Student: The target is a GIY-YIG domain-containing protein from Algoriphagus ratkowskyi, possibly just one domain of it. Where does the minibinder sit?

Tutor: On a largely hydrophobic patch of strands and the surrounding loops, including both ends of the chain. All structures and binding changes here come from calculation, with no measurement to confirm them.

Student: The target sequence is: MIAYVIEWMGPYNDGDVISDDLEMGIYMITGKLKNRHYNQIHYFGISKNIVSSRIINGHHKKPLVNRNRIYWIGEIKSHKTVTREDLERVEHVFIQYLKHGLINEKKTKSLPQNLIILNNWFKKSGDVRKNKKYIGQTIPDVIFWDGEFWQTSYKLGFELD

The starting binder, our first template, is: SEKRKKMDEFTEASVEALQSVEPEFVVRVGAASLHFFRKAFGDNPANVEEFKKALKEVIEELQ

What does Val29Ile do in the binder's second helix?

Tutor: Val29 rests against target Ala3. Predicted binding is essentially unchanged, so the template stays. Isoleucine also reaches target Leu118, to no evident benefit.

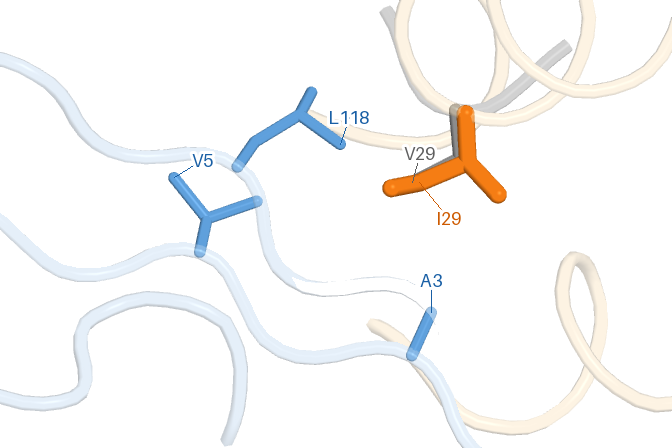
Val29Ile near target Ala3, Val5 and Leu118, with the old side chain gray, the new one orange and target residues blue. In every panel, a dashed line is a polar contact in that particular model; the text counts only contacts that most of the models share.

Student: And Phe25Tyr, in the same helix?

Tutor: Phe25 lies against target Val5, Lys77 and Ser78. The variant is predicted to bind more tightly and becomes the template. Tyrosine keeps those contacts and adds a hydrogen bond to the Lys77 backbone, so its hydroxyl probably suits this polar edge.

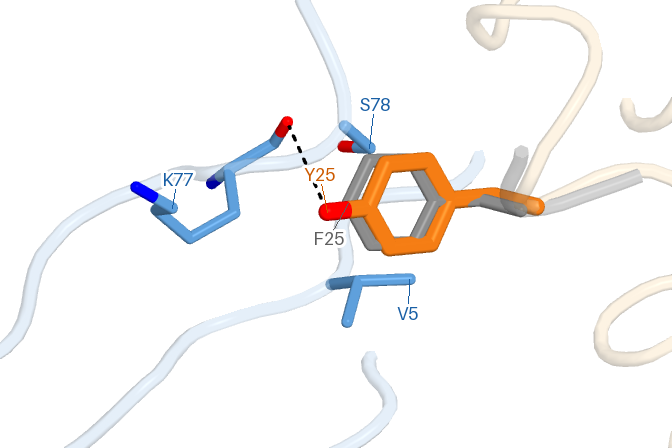
Phe25Tyr beside target Val5, Lys77 and Ser78.

Student: What about Ala13Lys+Ser33Leu?

Tutor: Ala13, in the first helix, touches target Met1, while Ser33, in the second, only grazes Ile116. Predicted binding is improved, and both mutations are carried forward. Lys13 still meets Met1, and Leu33 settles against Ile116, although binder Lys39 loses its hydrogen bond to the target's Thr152 backbone. Leucine plausibly suits that hydrophobic spot, but neither mutation can be credited alone.

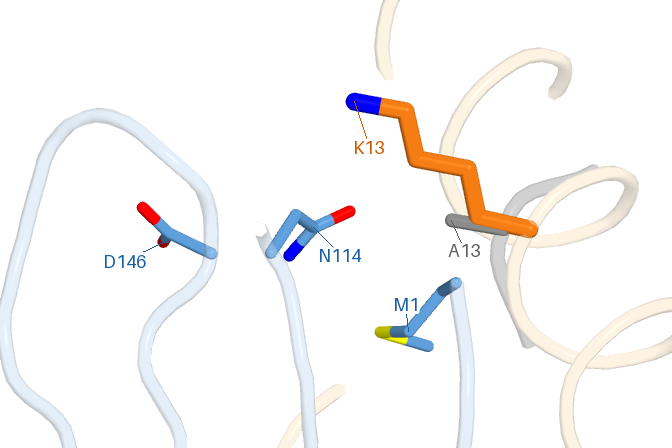
Ala13Lys near target Met1, Asn114 and Asp146.

Student: How does Arg28Lys+His35Tyr fare?

Tutor: In the second helix, Arg28 leans on target Leu118 and His35 on Phe158. The calculation shows no real preference, and the template stands. Each replacement keeps its partner, perhaps because one long cation replaces another, and one ring another.

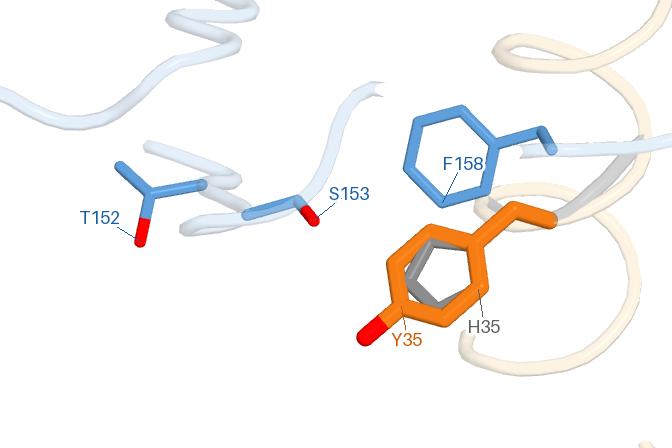
His35Tyr near target Thr152, Ser153 and Phe158.

Student: Suppose the step is Phe10Arg+Arg28Lys?

Tutor: Phe10, in the first helix, meets target Phe144, and Arg28 meets Leu118. Predicted binding is much weaker, so the pair is dropped. No reliable binding arrangement emerges. Lys28 was tolerated in the previous step, which casts suspicion on Arg10.

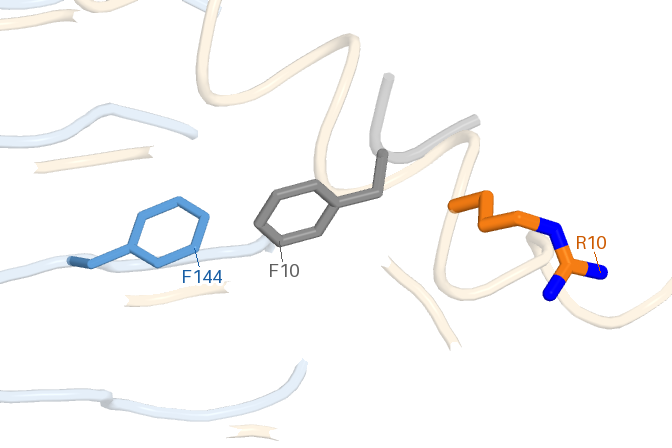
Phe10Arg overlaid on the template's pose, beside target Phe144.

Student: And Phe10Arg+Asn47Leu?

Tutor: Phe10 contacts target Phe144, whereas Asn47, in the third helix, has no lasting target partner. This pair is strongly disfavored by the calculation and set aside. The binder's placement is again uncertain, and Arg10 is the common factor.

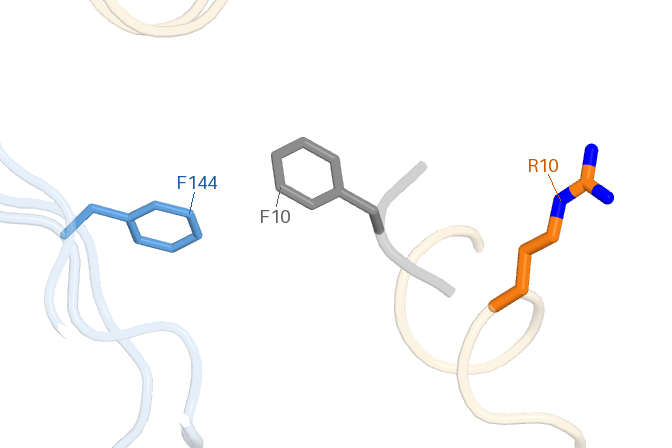
Phe10Arg from this pair, superimposed on the template's pose near target Phe144.

Student: What happens with Phe10Arg alone?

Tutor: This isolates the ring that meets target Phe144. The variant is predicted to bind far more weakly and is discarded. With no dependable pose, the reason is an inference: a charged, flexible arginine probably cannot replace snug packing between aromatic rings.

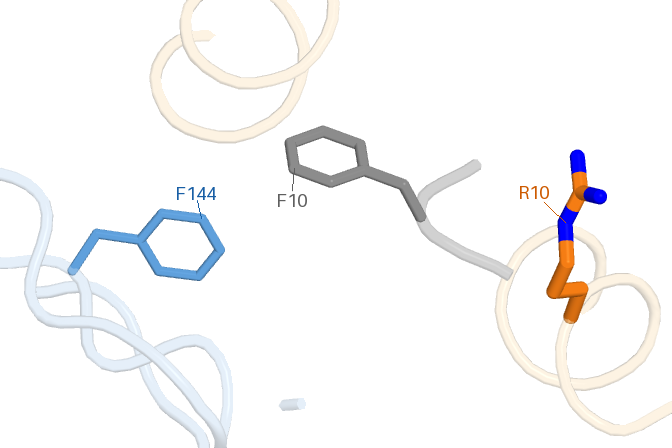
The single mutation Phe10Arg, placed on the template's pose by target Phe144.

Student: And Lys3Arg+Phe10Arg?

Tutor: Lys3, early in the first helix, makes no steady target contact, unlike Phe10 against Phe144. Predicted binding is sharply reduced, and the template stays. The pose remains unresolved, so Arg3 apparently does nothing to compensate.

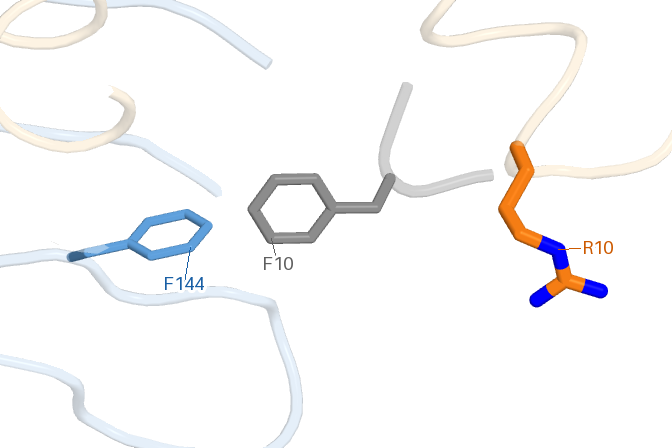
Phe10Arg from the Lys3Arg+Phe10Arg variant, overlaid on the template's pose near target Phe144.

Student: What does His35Tyr do by itself?

Tutor: His35 sits against target Phe158. Predicted binding is about the same, and histidine is retained. Tyrosine makes the same contact, so its larger ring seems to add little.

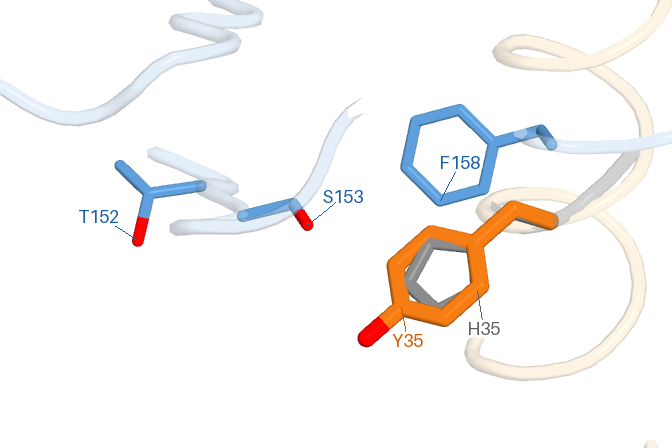
His35Tyr alone, beside target Thr152, Ser153 and Phe158.

Student: How about Ala17Met, in the first helix?

Tutor: Ala17 nestles against target Met1, and their backbones share a hydrogen bond. The calculation heavily disfavors the mutation, so alanine stays. Methionine reaches target Met1, Ile2, Ala3 and Ile116, but the binder shifts. The backbone bonds from binder positions 16 and 17 to Met1 disappear, as do the contacts of Ser20 with Ile2 and Leu33 with Ile116. There is probably too little room for a long side chain.

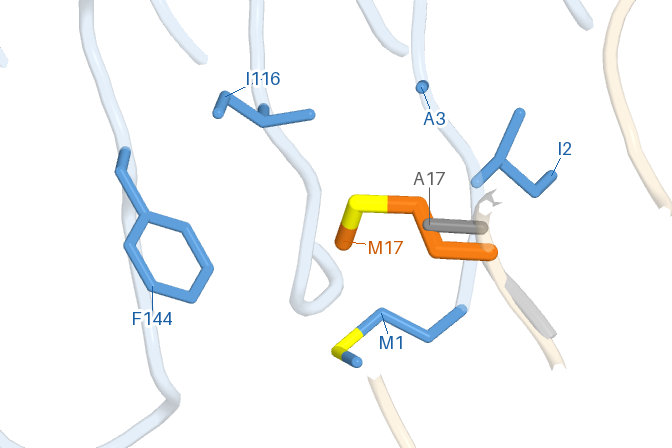
Ala17Met among target Met1, Ile2, Ala3, Ile116 and Phe144.

Student: What comes of Tyr25Lys+Ala31Val?

Tutor: Tyr25 covers target Val5, Lys77 and Ser78, while Ala31, also in the second helix, fits against Phe158, Glu159 and Leu160. Predicted binding is far weaker, and neither mutation is kept. No trustworthy pose appears. Losing the ring, crowding position 31 with a branched side chain, or both could be responsible.

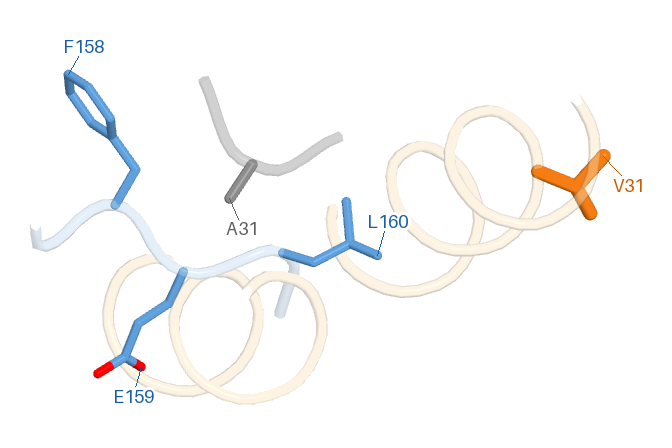
Ala31Val laid over the template's pose, near target Phe158, Glu159 and Leu160.

Student: And Ser20Glu+Ala31Arg?

Tutor: Ser20, ending the first helix, touches target Ile2 and hydrogen-bonds with the Ala3 backbone and with His79. Ala31 faces target residues 158 to 160. This variant is predicted to bind more weakly and is left behind. Glu20 merely brushes Ser78 and His79, and Arg31 hardly reaches Glu159. New hydrogen bonds form, including binder Tyr25 to target Glu7, but binder Val21 loses Ala3 and Ser78. Both sites may prefer small residues, though their effects cannot be separated.

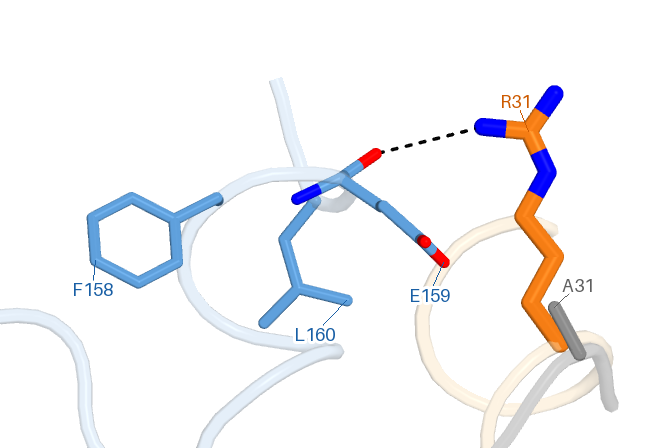
Ala31Arg beside target Phe158, Glu159 and Leu160.

Student: What about Val15Ile+Asn47Leu?

Tutor: Neither Val15, in the first helix, nor Asn47, in the third, consistently touches the target. The pair is favored by the calculation and joins the template. The new side chains also lack target partners, but binder Arg38 gains a hydrogen bond to the target's Asp161 backbone, and binder Ile59 meets Leu160. The helices may settle differently; direct contacts explain neither mutation's role.

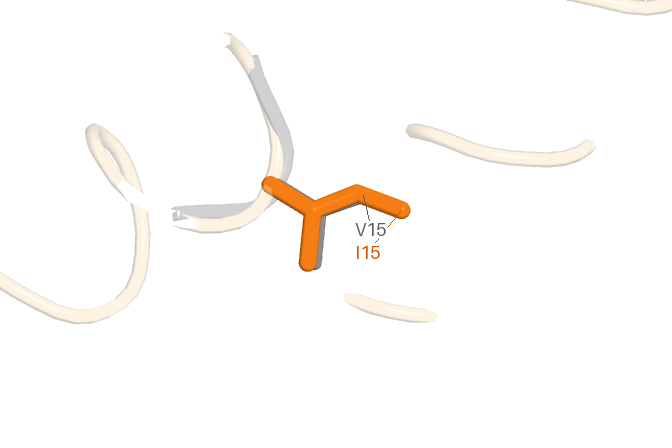
Val15Ile, with no target residue close enough to be drawn.

Student: And Tyr25Thr?

Tutor: Tyr25 spans target Val5, Lys77 and Ser78. Predicted binding is reduced, so tyrosine remains. Threonine keeps Val5 and Ser78 but misses Lys77. Despite some new packing elsewhere, binder Ala17 and Ser20 lose their hydrogen bonds to the Met1 and Ala3 backbones. A hydroxyl without the ring's reach seems insufficient.

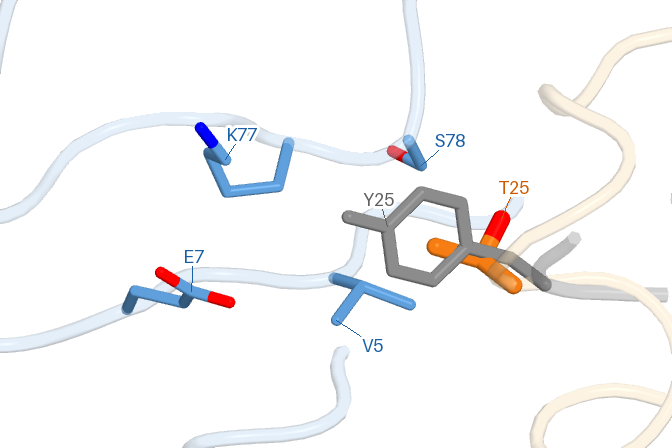
Tyr25Thr near target Val5, Glu7, Lys77 and Ser78.

Student: How does Glu22Phe+Ala31Arg turn out?

Tutor: Glu22, in the loop after the first helix, lies along target Ser78, His79 and Lys80, with a backbone hydrogen bond to Ser78. Ala31 adjoins target residues 158 to 160. The variant is predicted to bind much more weakly and is not adopted. Its pose is uncertain. Phenylalanine may suit that polar loop poorly, or arginine may crowd position 31.

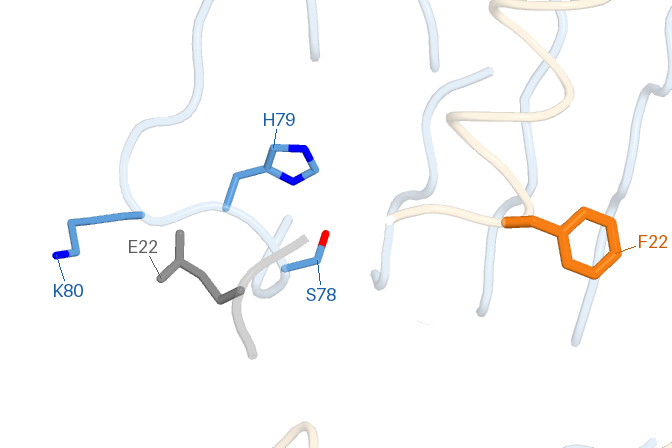
Glu22Phe superimposed on the template's pose, beside target Ser78, His79 and Lys80.

Student: And His35Glu?

Tutor: His35 leans on target Phe158. Predicted binding is effectively unchanged, leaving the template as it is. Glutamate trades that contact for a hydrogen bond to target Ser153. Nearby, binder Ala31 and Ala32 lose Phe158 while Arg28 gains it, so gains and losses may cancel.

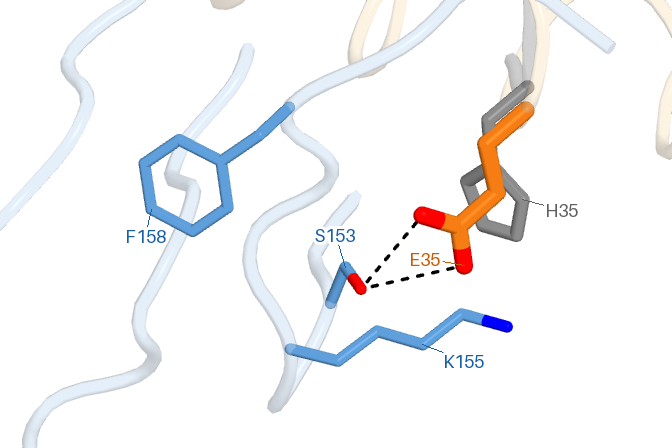
His35Glu near target Ser153, Lys155 and Phe158.

Student: Which design is best overall?

Tutor: The one carrying Ala13Lys+Val15Ile+Phe25Tyr+Ser33Leu+Asn47Leu. It has a confidently modelled interface and is predicted to bind much more tightly than the start.

Its sequence is: SEKRKKMDEFTEKSIEALQSVEPEYVVRVGAALLHFFRKAFGDNPALVEEFKKALKEVIEELQ

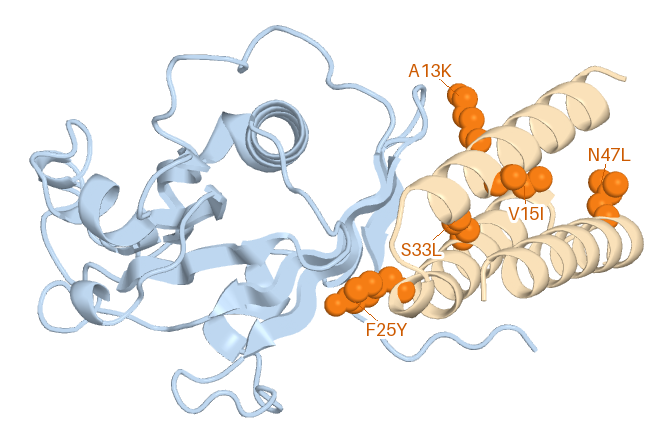
The final complex, with the target pale blue, the binder pale orange and side chains that differ from the start as orange spheres.

Student: So what does this target want from a binder?

Tutor: The predictions favor aromatic rings at binder position 10, against target Phe144, and at 25, across Val5, Lys77 and Ser78. Tyrosine does best there, although its hydrogen bond does not persist in later models. Leu33, introduced together with Lys13, covers target Ile116 alongside binder Phe36, which is never varied.

They also favor a small residue at 17, preserving the backbone bond to target Met1. Ser20, Glu22 and Ala31 seem worth keeping, though they change only in pairs. Positions 29 and 35 tolerate the substitutions tried, and residues outside the interface can matter too. The calculations argue against arginine at 10, bulk at 17, a short side chain at 25 and, less certainly, anything larger than alanine at 31.